Biochemist: Which surface does this antibody Fv cover on its target, a flavin reductase family protein from Actinomycetes?

Target: MSRLAGGVALVAAHDPDEGAAGEDVGMTATAFLSVSLTPPMVLISVRTGSRMGDLLEGQPLWAVSVLAEGQRQTAGRFAMRNRISDRLLFADLPHERGPRSGAPLVTGALANVECRTASRVEAGDHTLVIGHVLAAHLPSPGARPLIHFKGRYETLG

Starting binder: VH: EVQLVESGGGLVQPGGSLKLSCAASGFTFSDYPMNWVRQAPGKGLEWVARILTKRNNYDTYYADSVKDRFTISRDDSKNTAYLQMNNLKTEDTAVYYCARLEKDRGRSGYYWGQGTLVTVSS VL: QTVVTQEPSLTVSPGGTVTLTCGSSTGAVTETLYPNWVQQKPGQAPRGLIGSTSLKGSGTPARFSGSLLGGKAALTLSGVQPEDEAEYYCLLIQGALRVFGGGTKLTVL

Structural biologist: Mainly an acidic target loop, Pro16 to Ala21, and a second stretch, Glu57 to Leu61, with Arg116 alongside. The structures and the effect of every replacement are computed, not measured. Numbering runs sequentially along each chain.

Biochemist: What happens with heavy-chain Arg50 to Val and Asp104 to His?

Structural biologist: Predicted affinity falls sharply. Arg50 hydrogen-bonds to the backbone of target Asp17, while Asp104 only grazes target Glu57. Losing the arginine seems the likelier cause, but the mutant cannot be placed reliably.

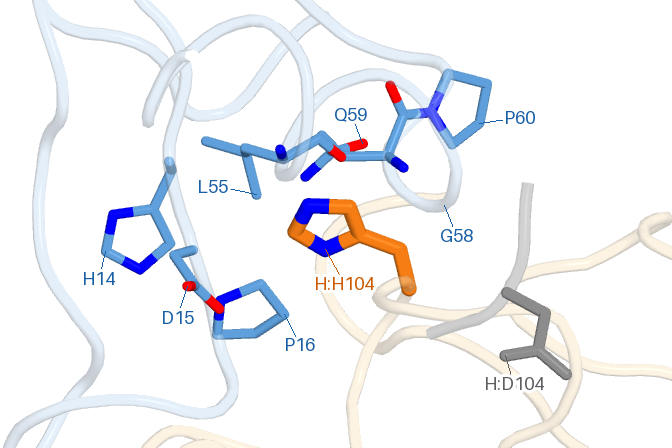
Heavy-chain Asp104 to His, overlaid on the parent's pose near target Gly58 and Gln59, with the old side chain gray, the new orange and the target blue. In every panel, a dashed line is a polar contact in that particular model; some don't hold up in repeat predictions, and the text doesn't count them.

Biochemist: And light-chain Tyr34 to Trp with Ser52 to Thr?

Structural biologist: It falls steeply too. Tyr34 rests against target Pro16 and hydrogen-bonds to Gln59; Ser52 bonds to the target's Gly58 backbone. Bulkier replacements may not fit, though no dependable structure emerges.

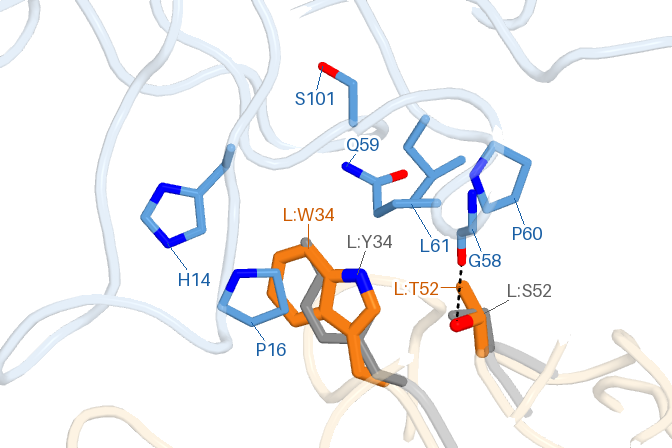
Light-chain Tyr34 to Trp and Ser52 to Thr, beside target Pro16, Gln59 and Pro60.

Biochemist: Heavy-chain Arg55 to Asn and Leu101 to His?

Structural biologist: Predicted affinity rises, and this becomes the parent sequence. Asn55 gives up salt bridges to target Glu18 and Glu23, but removes a positive charge near target Arg51. His101 packs against target Asp17, which leucine hardly reaches, and heavy-chain Pro33 and Lys103 now engage that aspartate too. Either replacement could be responsible.

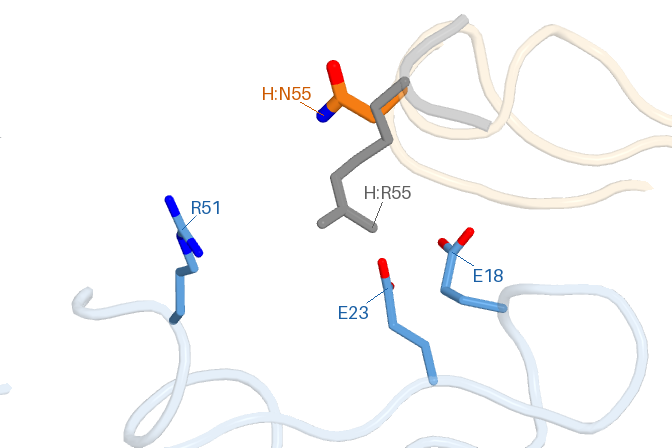
Heavy-chain Arg55 to Asn, with target Glu18, Glu23 and Arg51.

Biochemist: What about heavy-chain His101 to Asn, Arg105 to His and Ser108 to Thr, plus light-chain Tyr34 to Leu?

Structural biologist: There is a large fall in predicted affinity. The rings lying against target Asp17, Pro16 and Gln59 disappear, which may matter, but the pose is too uncertain to assign blame.

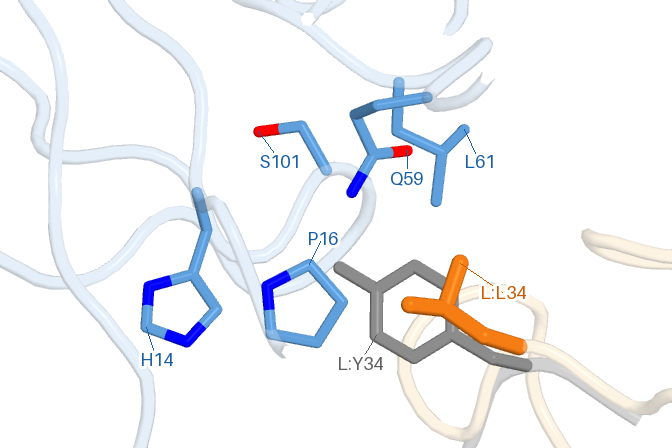
Light-chain Tyr34 to Leu, near target Pro16 and Gln59.

Biochemist: Heavy-chain Pro33 to Tyr, Leu52 to Asp, Asn56 to Ser and Gly106 to His?

Structural biologist: Predicted affinity falls a long way, with no trustworthy pose. In the parent, Pro33, Leu52 and Asn56 hold target Asp17 through Gly19, an acidic segment that could repel the new aspartate.

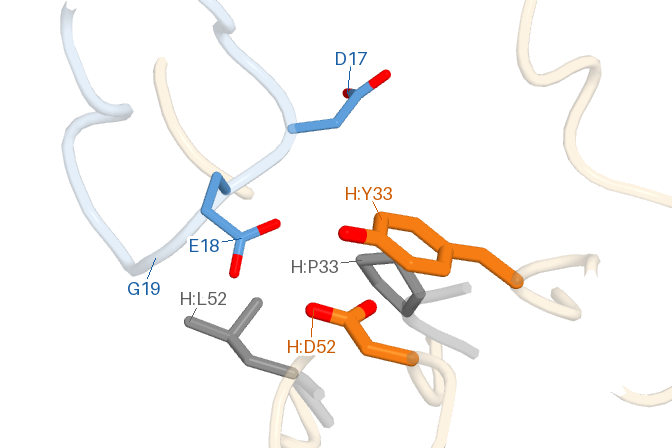
Heavy-chain Pro33 to Tyr and Leu52 to Asp, by target Asp17, Glu18 and Gly19.

Biochemist: How about heavy-chain His101 to Arg with Lys103 to Ile?

Structural biologist: Predicted affinity falls. Arg101 gains a salt bridge to target Asp17, while position 103 trades its own for packing against target Glu57 and Gly58. That suggests positive charge is useful at 103.

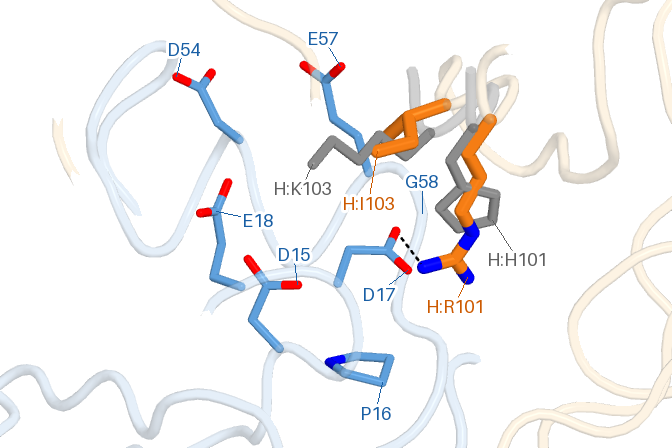
Heavy-chain His101 to Arg and Lys103 to Ile, with target Asp17, Glu57 and Gly58.

Biochemist: Heavy-chain Lys103 to Asn, Asp104 to Arg and Arg105 to Tyr, with light-chain Thr32 to His?

Structural biologist: This mutant's predicted affinity falls heavily. It lacks the lysine that pairs with target Asp17, a plausible cost, though its placement is unresolved.

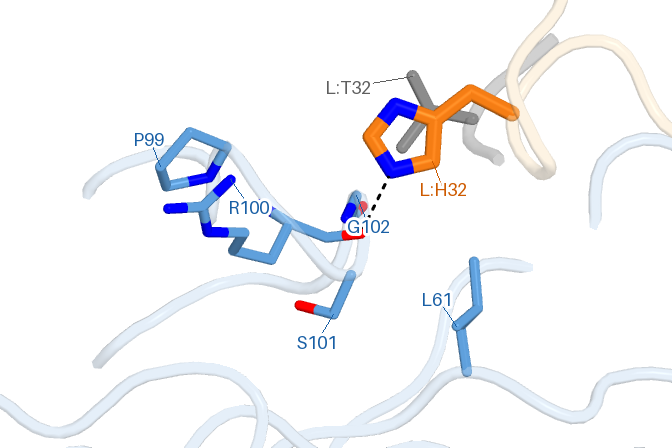
Light-chain Thr32 to His, near target Leu61 and Pro99 through Gly102.

Biochemist: Light-chain Gly95 to Phe and Ala96 to Tyr?

Structural biologist: Predicted affinity falls sharply. Yet position 95 still skims target Ala20 and Ala21, and 96 keeps its backbone hydrogen bond to Ala20. The contacts don't explain this.

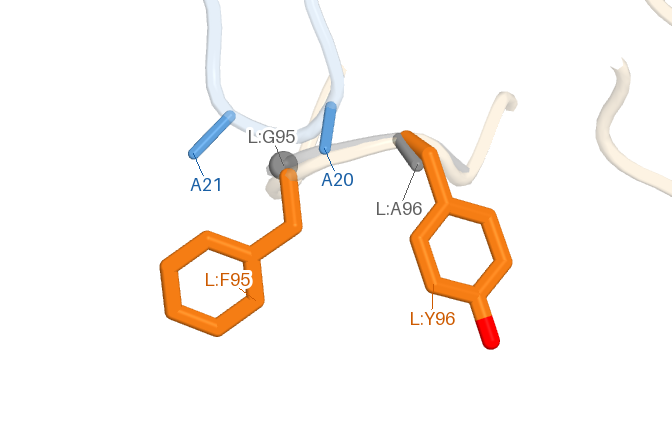
Light-chain Gly95 to Phe and Ala96 to Tyr, beside target Ala20 and Ala21.

Biochemist: And heavy-chain Asn56 to Lys with light-chain Arg98 to Asn?

Structural biologist: A fall in predicted affinity. Lys56 forms salt bridges with target Asp15 and Glu18, but the binder shifts. Light-chain position 98 and heavy-chain Arg50 lose their hydrogen bonds to the target backbone at Pro16 and Asp17, perhaps outweighing the added attraction.

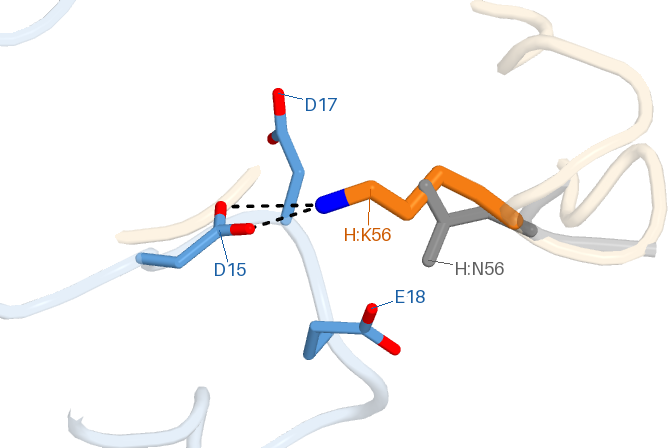
Heavy-chain Asn56 to Lys, with the parent overlaid on the new pose, near target Asp15, Asp17 and Glu18.

Biochemist: Heavy-chain Asn56 to Pro with light-chain Ala96 to Lys?

Structural biologist: Again predicted affinity falls. Proline cannot donate asparagine's hydrogen bond to target Glu18, and Lys96 loses the backbone bond to target Ala20. Both losses may contribute.

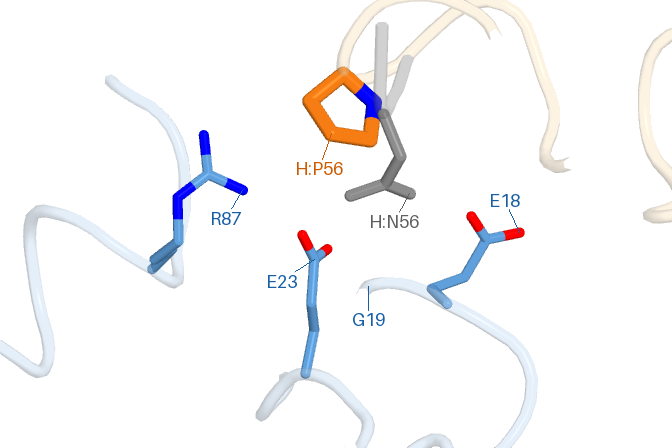
Heavy-chain Asn56 to Pro, by target Glu18 and Glu23.

Biochemist: What of heavy-chain His101 to Arg with light-chain Ser54 to Tyr?

Structural biologist: Predicted affinity rises, giving a new parent sequence. Arg101 adds a salt bridge to target Asp17 and a hydrogen bond to the Gly58 backbone, this time with heavy-chain Lys103 retained. Tyr54 lies against target Arg116, where serine makes no lasting contact. Their separate contributions are unknown.

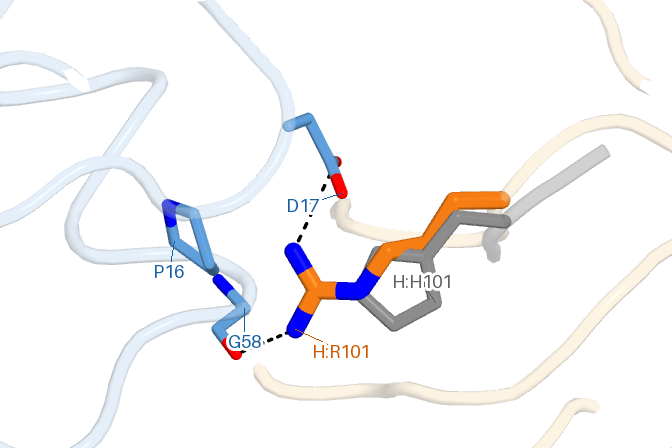
Heavy-chain His101 to Arg, with target Pro16, Asp17 and Gly58.

Biochemist: Light-chain Leu55 to Asp and Ala96 to Tyr?

Structural biologist: Here predicted affinity falls. Aspartate largely gives up leucine's nonpolar contact with target Pro60. Tyr96 keeps the backbone bond to target Ala20 but loses the packing there, so poorer fit at either site could explain it.

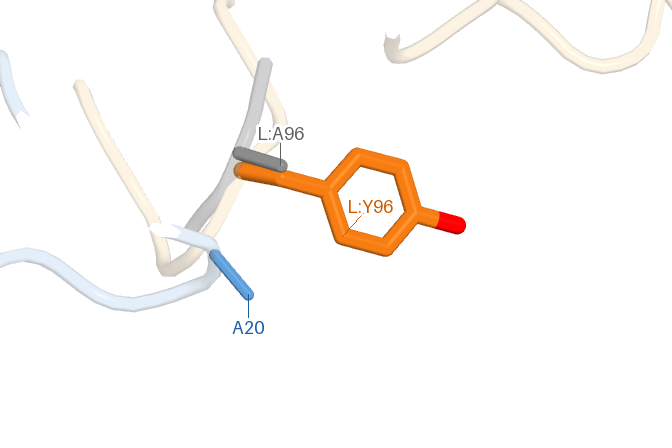
Light-chain Ala96 to Tyr, beside target Ala20.

Biochemist: Heavy-chain Leu52 to Ile, Asn55 to Lys, Lys103 to Arg and Asp104 to Lys?

Structural biologist: Predicted affinity rises, and all four enter the parent sequence. Ile52 packs much as leucine does. Lys55 pairs with target Glu23 despite nearby Arg51, and Lys104 with target Asp54. Arg103 keeps the bridge to target Asp17 and adds a backbone bond to Gly58. Better charge matching is a reasonable inference.

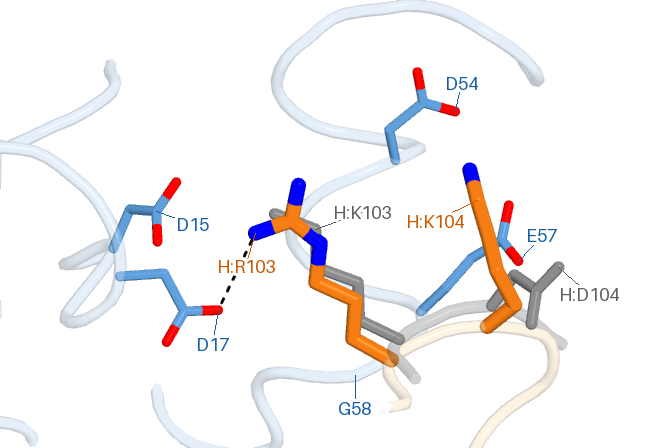
Heavy-chain Lys103 to Arg and Asp104 to Lys, with target Asp17, Asp54 and Gly58.

Biochemist: And heavy-chain Lys104 to Gly with light-chain Tyr54 to Ser?

Structural biologist: Predicted affinity falls. The salt bridge to target Asp54 and the packing against target Arg116 both vanish, suggesting that at least one matters.

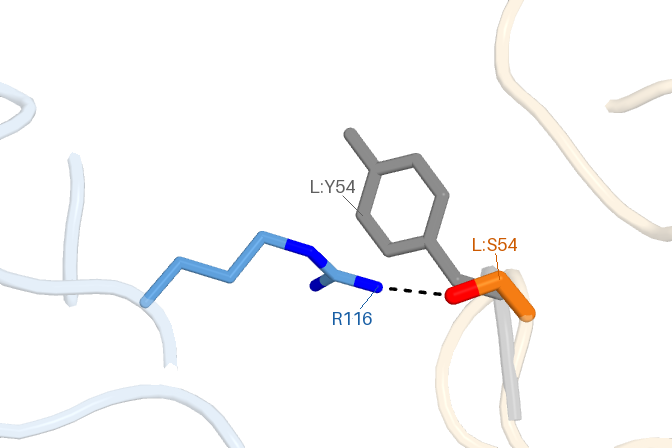
Light-chain Tyr54 to Ser, near target Arg116.

Biochemist: Heavy-chain Lys55 to Asn, with light-chain Thr32 to Asn, Tyr54 to Glu and Gly95 to Gln?

Structural biologist: The fall in predicted affinity is large. Asn32 bonds to the target's Pro99 backbone, Glu54 pairs with target Arg116, and Gln95 meets target Ala21. These gains may not repay the loss of the tyrosine ring and the bridge to target Glu23, but the size of the fall is unexplained.

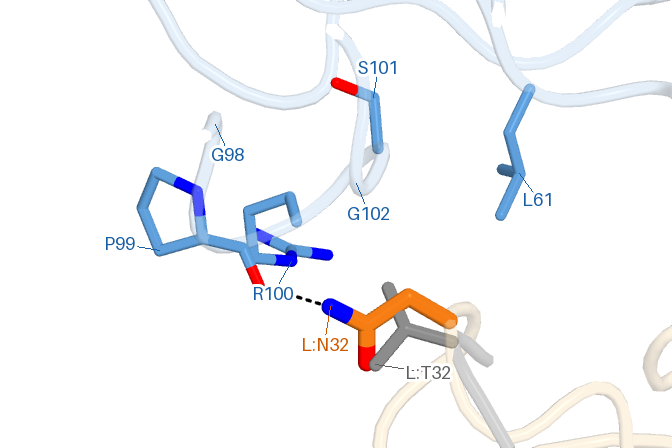
Light-chain Thr32 to Asn, by target Leu61, Pro99 and Arg100.

Biochemist: Heavy-chain Ser108 to Asn with light-chain Ala96 to Ser?

Structural biologist: Predicted affinity is about level, so the parent sequence stays. Ser96 preserves alanine's contacts with target Ala20. Asn108 gains a hydrogen bond to the target's Gly58 backbone while heavy-chain Arg103 loses its own, possibly an even trade.

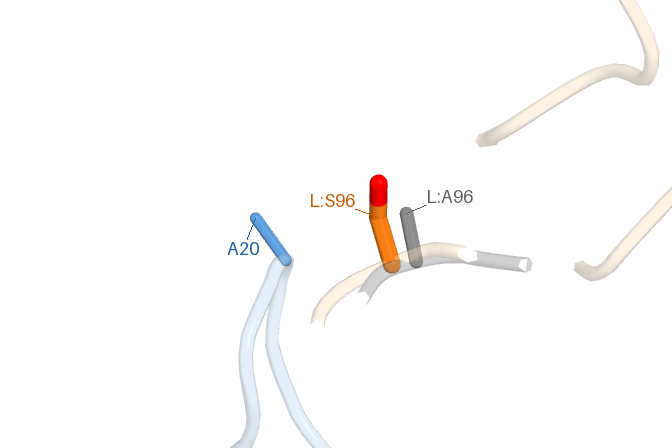
Light-chain Ala96 to Ser, beside target Ala20.

Biochemist: What about heavy-chain Pro33 to Ser and Arg103 to Gln?

Structural biologist: Predicted affinity falls. Both hydrogen-bond to target Asp17, replacing proline's packing and arginine's salt bridge, and heavy-chain Lys104 loses its bridge to target Asp54. Neutral hydrogen bonds seem a poor substitute here.

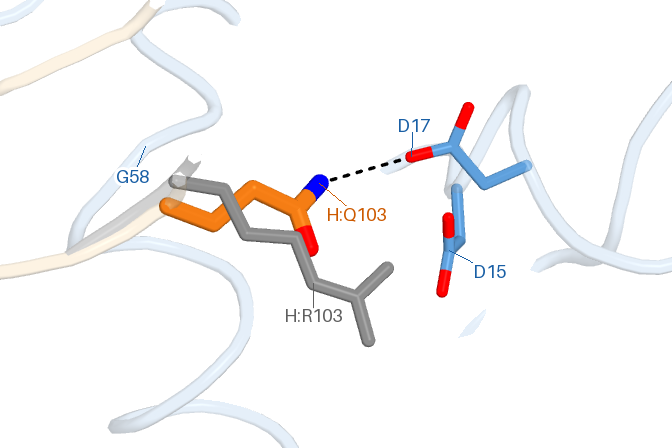
Heavy-chain Arg103 to Gln, with target Asp15, Asp17 and Gly58.

Biochemist: Which design comes out best?

Structural biologist: The one carrying heavy-chain Ile52, Lys55, Arg101, Arg103 and Lys104 with light-chain Tyr54. Its predicted affinity is far above the starting binder's, and its interface is modelled with confidence.

Its sequence: VH: EVQLVESGGGLVQPGGSLKLSCAASGFTFSDYPMNWVRQAPGKGLEWVARIITKKNNYDTYYADSVKDRFTISRDDSKNTAYLQMNNLKTEDTAVYYCARRERKRGRSGYYWGQGTLVTVSS VL: QTVVTQEPSLTVSPGGTVTLTCGSSTGAVTETLYPNWVQQKPGQAPRGLIGSTYLKGSGTPARFSGSLLGGKAALTLSGVQPEDEAEYYCLLIQGALRVFGGGTKLTVL

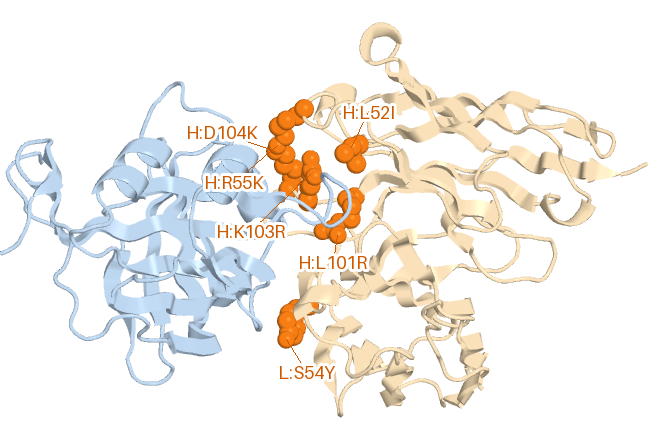
The whole final complex, target pale blue and binder pale orange, with side chains that differ from the start as orange spheres.

Biochemist: So what does this target want?

Structural biologist: The predictions favor positive heavy-chain side chains facing the target's acids: arginines at 101 and 103 for Asp17, and lysines at 104 for Asp54 and, less certainly, 55 for Glu23. They also favor holding the acidic loop through hydrogen bonds from heavy-chain Arg50 and Asn56 and light-chain Arg98, with nonpolar packing from heavy-chain 33 and 52. On the light chain, they prefer tyrosines at 34 and 54, leucine at 55 and a small residue at 96.

They disfavor a neutral side chain at heavy-chain 103, bulk at light-chain 95 and 96, and new salt bridges bought at the cost of bonds to the target backbone. Every mutant combines replacements, so each preference remains an inference.